Researcher: The binder covers a loop-rich surface of its target, a structural protein or one domain of it, and reaches the neighbouring helices.

Target sequence: MDKQQFFKDGYVNSGARGIRNNNPGNIRHGSSKWQGLASVQKDDKFCTFINVYYGVRALMKLLQTYGKQKGKPNVGCGKIDTVEEIIERWAPSYDNNHTENYIRRVCKETGFERNECLNLHDKSTSIKMAKAIVHVENGQQPYVDDVFERAFALI

Starting 69-residue minibinder: QEVIDYTEAERIRIREESERIAEKIAKRHGQGYGDLQQNASDEMFEEFKKERRKVLAEVRKEYEKRKAQ

Predicted starting complex, target first:
Amino acid sequence: MDKQQFFKDGYVNSGARGIRNNNPGNIRHGSSKWQGLASVQKDDKFCTFINVYYGVRALMKLLQTYGKQKGKPNVGCGKIDTVEEIIERWAPSYDNNHTENYIRRVCKETGFERNECLNLHDKSTSIKMAKAIVHVENGQQPYVDDVFERAFALI
Amino acid sequence: QEVIDYTEAERIRIREESERIAEKIAKRHGQGYGDLQQNASDEMFEEFKKERRKVLAEVRKEYEKRKAQ
């Protein structure tokens, strides 16, 4: 019997790509060698992880990596460390309306202001951001808190 | 910034062309599309934005023609 429970009670399988891939942040294929990648990669655009702990770990780790990268001068703390900057890099191919809606939804769900300097090494901040990104990317946030707690510990 | 009321076809065009540009630029750097999301140098990301401006400008011209009707 599997002792791990990933999904909240009442979860309804919508067929969302990020949920099927154990990659609810929709991390795309690139040069990064993510911990916990599945041996078989069946999606040509998005990574597949062996389980969602590793998919959420990758999400949270990418947020920390952004915090080391140069952002807009005089925005946040000068790194990619505000909701606005993070989402612009997370999903750079969408039209401005989509990006603005994404930013607004993340701000509403996390309580952060759009240009607030965030510390993505802070566990509470990381979990709030991850949950909001999961919600927007998949149409729902179906995962129990333990998924985010364990994912953060895996960093 | 400015909210433009794109049609669904226009939104799809922007996304698909932007993804194509991202893949092209990533290949020039010996990388995959995900590196634009994850590891883009300022140079690589600015290159992407520069190329994408043409698509946005074309769609914006079409939007402005519709609004002038």

How do they fit together?

Modeller: The binder's N-terminal loop and first helix follow target Ser93 to Asn97. Its central loop lies between target Arg28 and Trp90, and its second helix covers target Pro92. Every structure and effect here comes from computed predictions of the interface, with nothing measured.

Researcher: What do Q38L in the central loop and R52I in the second helix do?

Modeller: The candidate ranks far worse than the start. Gln38 had hydrogen-bonded to target Ser32 and the Arg28 backbone, and Arg52 to the target's Tyr94 backbone. Hydrocarbon side chains cannot make such bonds, though the pose is too uncertain to assign new contacts.

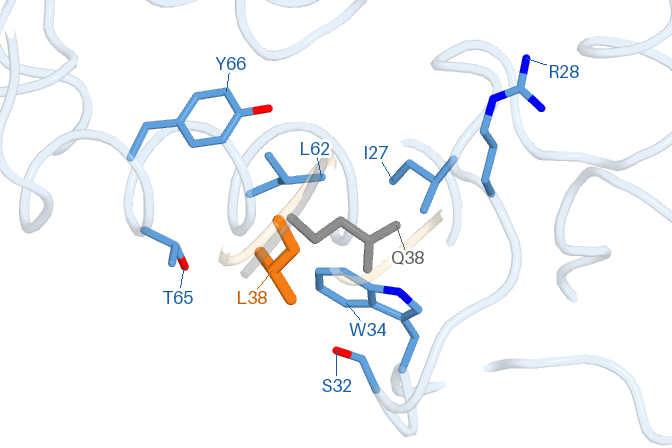
Q38L near target Arg28, Ser32 and Leu62, with the old side chain gray, the new one orange and target residues blue. Only one of the repeated predictions is pictured each time, with dashes for its possible hydrogen bonds; the text counts only contacts that most of the models share.

Researcher: And R52I with R11Y in the first helix?

Modeller: This ranks worse. Tyr11 keeps Arg11's contact with target Asp95 and adds Asn97 and His98, but Ile52 only grazes Tyr94. The lost backbone bond may outweigh the gains.

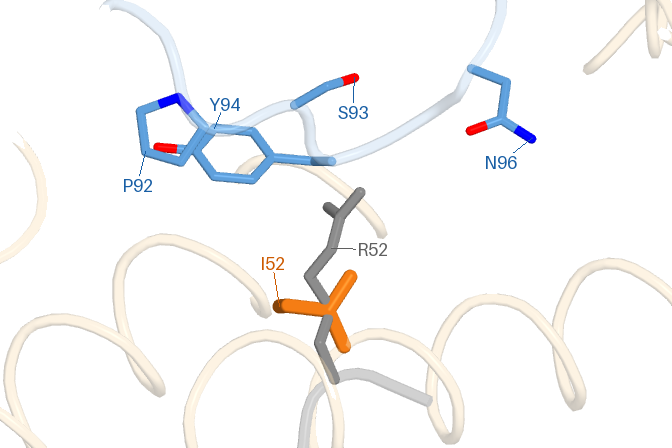
R52I beside target Ser93 and Tyr94.

Researcher: What about V3W and Y33Q, both in loops?

Modeller: They are predicted to improve binding, and both enter the current lead. Val3 hardly reached target Asn97, whereas Trp3's broad ring rests on Asn97, Glu100 and Asn101. Gln33 gives up tyrosine's contacts with target Arg28 and Ser93, so the tryptophan is the likelier contributor.

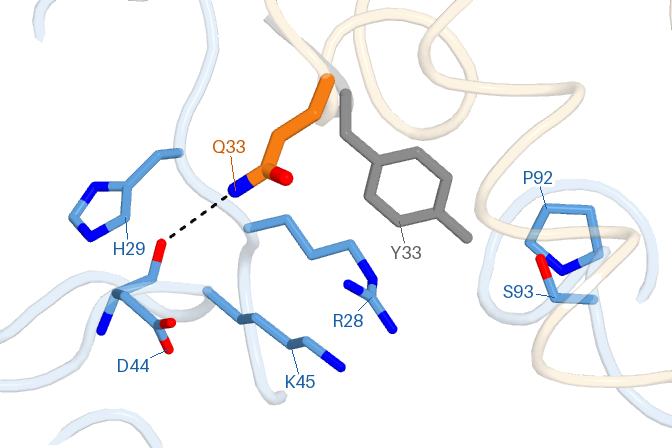
Y33Q among target Arg28, His29, Lys45 and Ser93.

Researcher: A40N in the central loop, with F48W in the second helix?

Modeller: That ranks worse than the current lead. Trp48 still covers target Pro92 and adds Ser93, but position 40 loses its backbone bond to target Arg89, and binder Asp42 its salt bridge there. Either mutation might shift the loop.

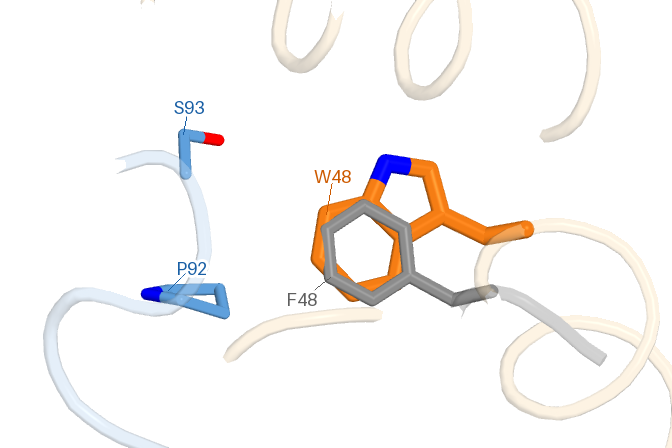
F48W beside target Pro92 and Ser93.

Researcher: How about Q33K and F48A?

Modeller: Predicted binding suffers badly. Neither new residue holds a steady contact. Alanine is probably too short to replace phenylalanine on target Pro92, and lysine brings positive charge near target Lys45.

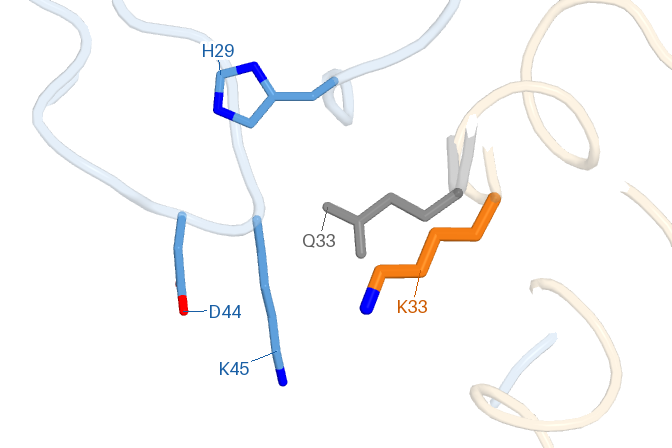
Q33K near target His29, Asp44 and Lys45.

Researcher: And L36M in the central loop with F48L?

Modeller: The pair ranks worse. Leu48 still meets target Pro92, but Met36 loses Leu36's contact with it. Less snug cover of the proline ring may be the cost.

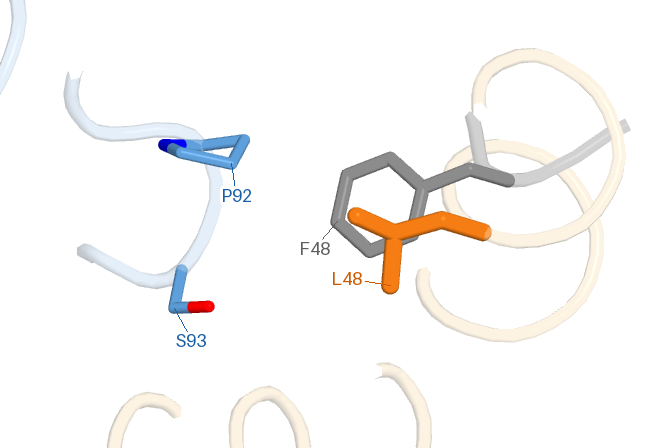
F48L beside target Pro92 and Ser93.

Researcher: What of D35L in that loop and D42E in the second helix?

Modeller: This candidate ranks better and becomes the current lead. The longer Glu42 keeps the salt bridge to target Arg89 and lies against Gly71 instead of Lys70. Leu35 abandons aspartate's bonds to target Ser31 and has no steady partner. Binder Gln33 gains a bond to the target's Lys45 backbone, so the benefit may be indirect.

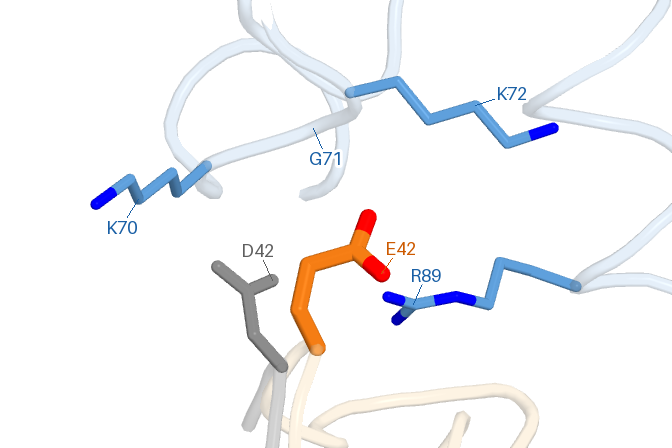
D42E among target Lys70, Gly71 and Arg89.

Researcher: S18T and E19S, in the first helix?

Modeller: They rank far worse. Thr18 touches target Ser93 as serine did, but Ser19 trades glutamate's salt bridges with target Arg28 and Lys45 for a hydrogen bond to Ser93. That basic patch seems to need an opposing charge.

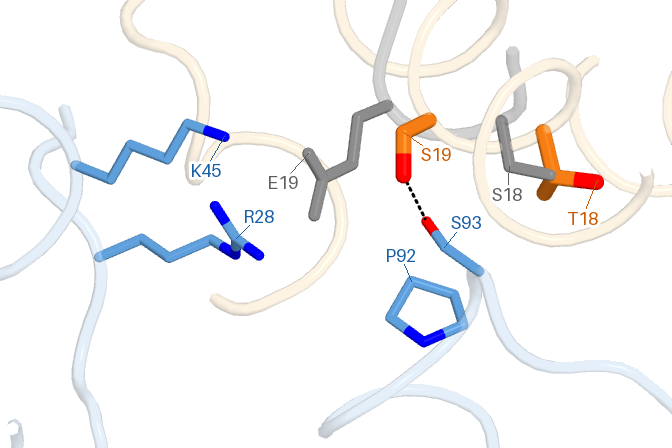
E19S and S18T near target Arg28, Lys45 and Ser93.

Researcher: What happens with Q33E and R52W?

Modeller: They are predicted to impair binding sharply. In the current lead, Gln33 bonds to target Arg28 and the Lys45 backbone, and Glu33 loses both despite its complementary charge. Trp52 keeps the bond to target Tyr94 but merely leans on Asn96, where arginine hydrogen-bonded.

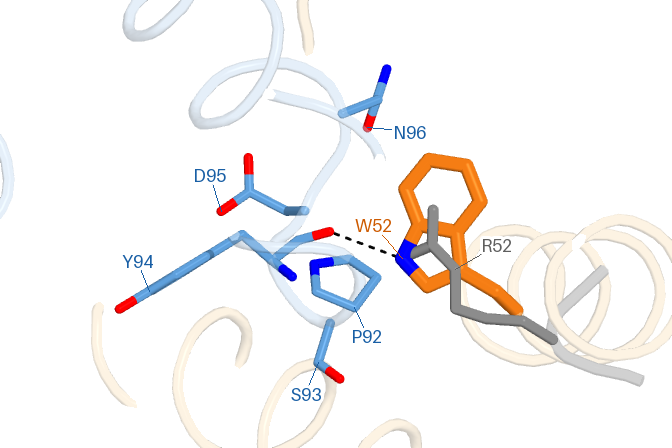
R52W along target Pro92 to Asn96.

Researcher: And R11W with L36F?

Modeller: The ranking falls a long way. Trp11 leaves target Asp95 for His98, removing a positive charge from beside an acid. Phe36, like the leucine, only skims the target, so its bulk appears to buy little.

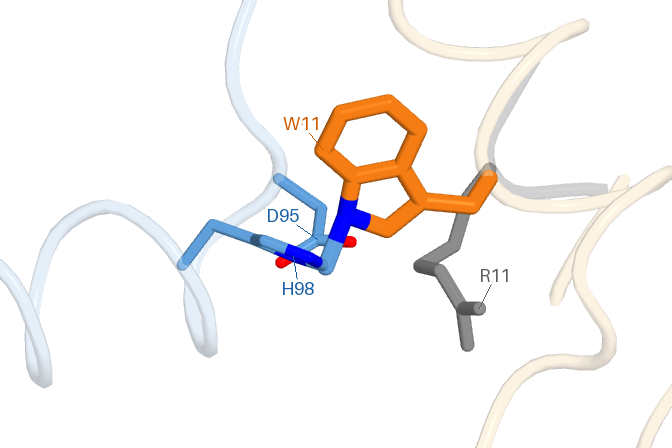
R11W near target Asp95 and His98.

Researcher: I4Y in the N-terminal loop, with E19T?

Modeller: This ranks far worse. Position 4 bonds to target Asn97 through its backbone, which tyrosine preserves. Thr19 loses the salt bridges to target Arg28 and Lys45, again suggesting that a short, neutral side chain cannot serve.

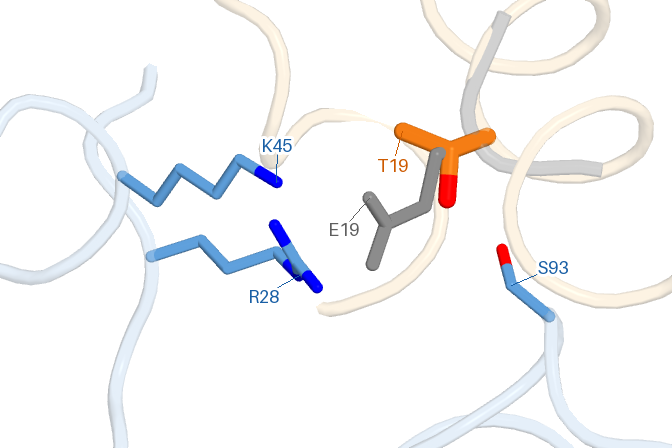
E19T near target Arg28, Lys45 and Ser93.

Researcher: How do R11S and R52A fare?

Modeller: They are predicted to impair binding. Ser11 no longer reaches target Asp95, and Ala52 touches target Tyr94 without arginine's hydrogen bonds. Both arginines' length probably helps.

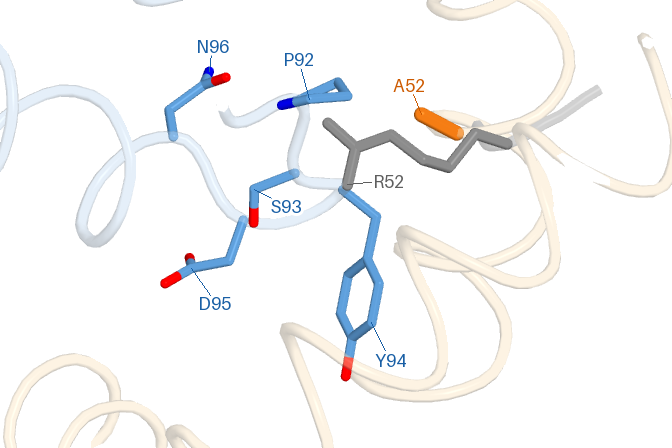
R52A beside target Tyr94 and Asn96.

Researcher: Q33F and Q37R, in the central loop?

Modeller: The candidate ranks far worse. Gln37 had bonded to the target's Asn26 and Arg28 backbone while nestling against Leu62 and Trp90. Arg37 reaches target Gly25 and Glu137 instead, perhaps too long for the original fit. Phe33 also loses glutamine's hydrogen bonds.

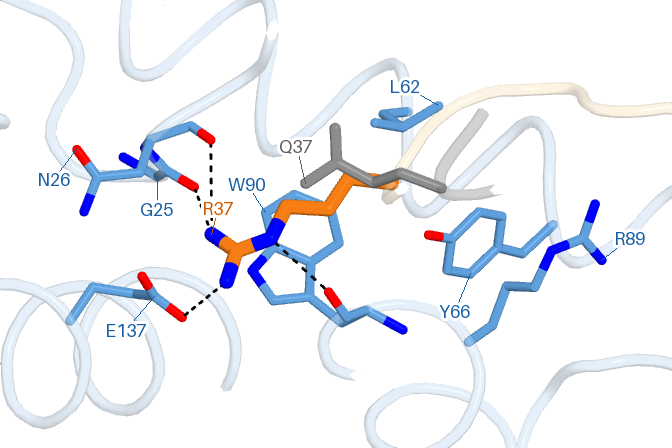
Q37R among target Asn26, Leu62, Trp90 and Glu137.

Researcher: What about L35F and Q38N?

Modeller: The ranking is essentially unchanged, and the current lead stays. Position 35 still has no steady partner. The shorter Asn38 only brushes target Arg28, Leu62 and Gln69, which glutamine engaged firmly. The contacts don't explain why that costs so little.

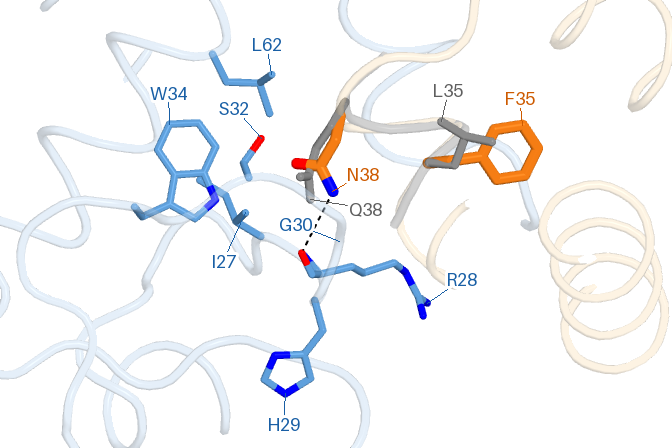
Q38N and L35F near target Arg28, Trp34 and Leu62.

Researcher: And F45Y with R52V, both in the second helix?

Modeller: Together they rank far worse. Tyr45 adds a hydrogen bond to the target's Glu88 backbone but loses phenylalanine's contact with Pro92. Val52, short and nonpolar, has no lasting contact to replace arginine's bonds.

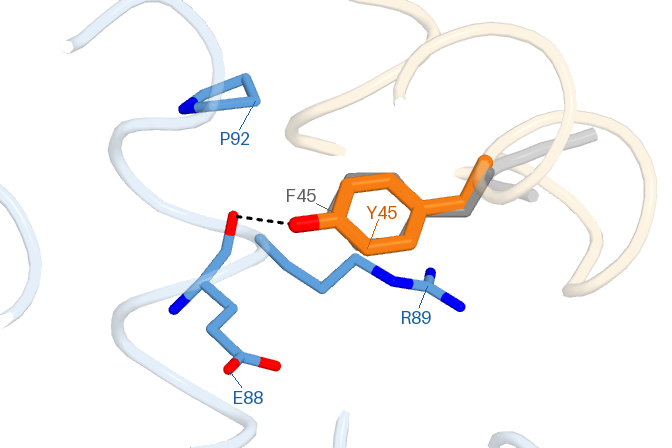
F45Y beside target Glu88, Arg89 and Pro92.

Researcher: Y6N in the N-terminal loop, with I14Y in the first helix?

Modeller: Predicted binding is much weaker. Both original residues rest on target Asp95. Tyr14 still does, but Asn6 lets go, and binder Gln33 loses target Arg28. Moving the aromatic bulk may disturb how the binder sits.

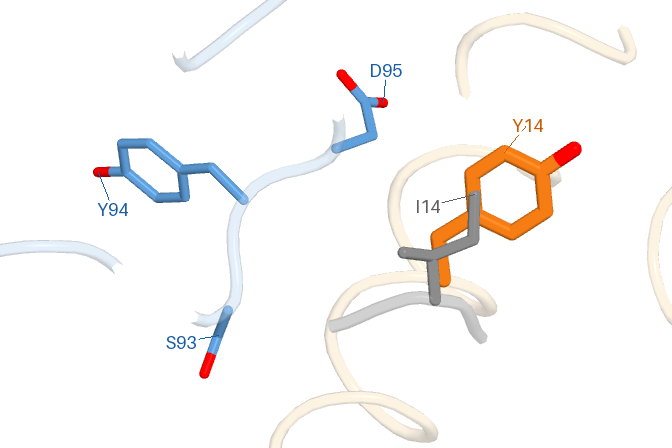
I14Y near target Ser93, Tyr94 and Asp95.

Researcher: What do W3V and Q33I give?

Modeller: A worse ranking. Restoring valine gives up the packing on target Asn97, Glu100 and Asn101. Ile33 touches target His29 and Lys45 but loses Arg28. This fits a useful role for Trp3 without isolating it.

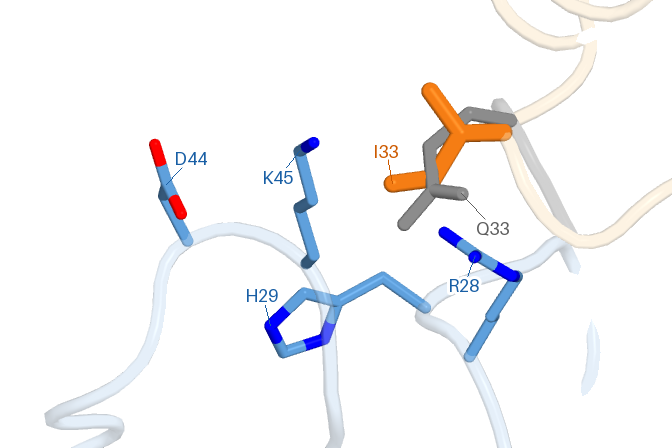
Q33I among target Arg28, His29 and Lys45.

Researcher: And R11K with R52P?

Modeller: They rank far worse, with no reliable placement of the binder. Lysine keeps the charge that sat by target Asp95. Proline cannot make arginine's bonds to target Tyr94 and Asn96 and tends to break helices, making it the likelier cause.

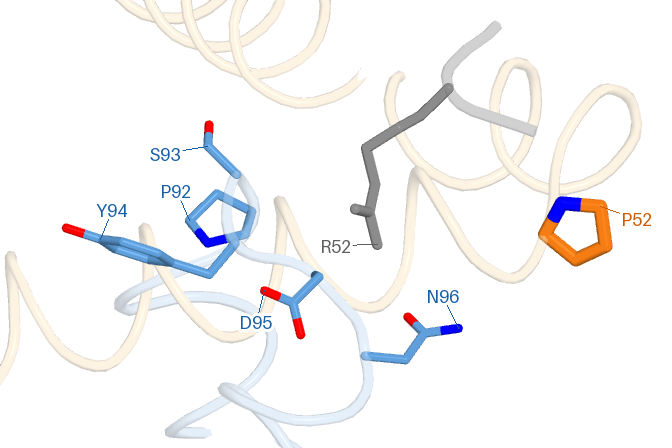
R52P laid onto the earlier design's pose, near target Tyr94 and Asn96.

Researcher: How about Q37D and F48I?

Modeller: These are predicted to impair binding severely, and the pose is unresolved. Aspartate is shorter than Gln37 and lacks its amide donor for the target backbone, while isoleucine removes the flat ring on target Pro92. Either could be responsible.

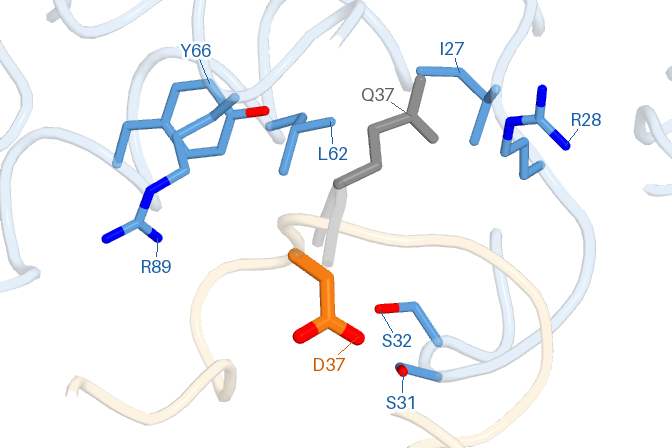
Q37D laid onto the earlier design's pose, near target Arg28, Leu62 and Tyr66.

Researcher: Which design is best overall?

Modeller: The one carrying V3W, Y33Q, D35L and D42E. It ranks far better than the start, with a confidently predicted interface.

Final sequence: QEWIDYTEAERIRIREESERIAEKIAKRHGQGQGLLQQNASEEMFEEFKKERRKVLAEVRKEYEKRKAQ

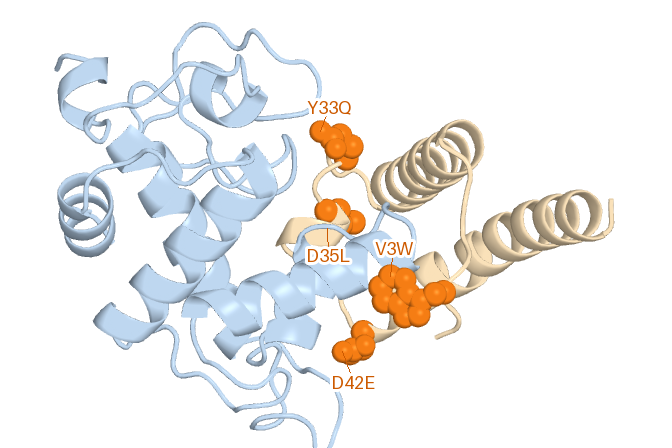
The whole final complex, with the target pale blue, the binder pale orange and side chains that differ from the start as orange spheres.

Researcher: What does this target want from a binder?

Modeller: Mutations came in pairs, so individual roles are inferred. The predictions favor hydrogen-bonding side chains of the right reach: Gln37 at the target's Asn26 and Arg28 backbone, Gln33 at Arg28 and Lys45, and Arg52 at Tyr94 and Asn96. They favor acids facing the target's basic residues, with Glu19 at Arg28 and Lys45 and Glu42 at Arg89.

They also favor aromatic cover: Trp3 on the target helix around Asn97, Phe45 and Phe48 on Pro92, and Tyr6, alongside Arg11 and Ile14, on Asp95. Binder position 35 looks tolerant, and 38 accepts a shorter amide. They argue against removing the charge at 19, putting one at 37, or replacing Arg11, Phe48 or Arg52, even with residues that offer new contacts.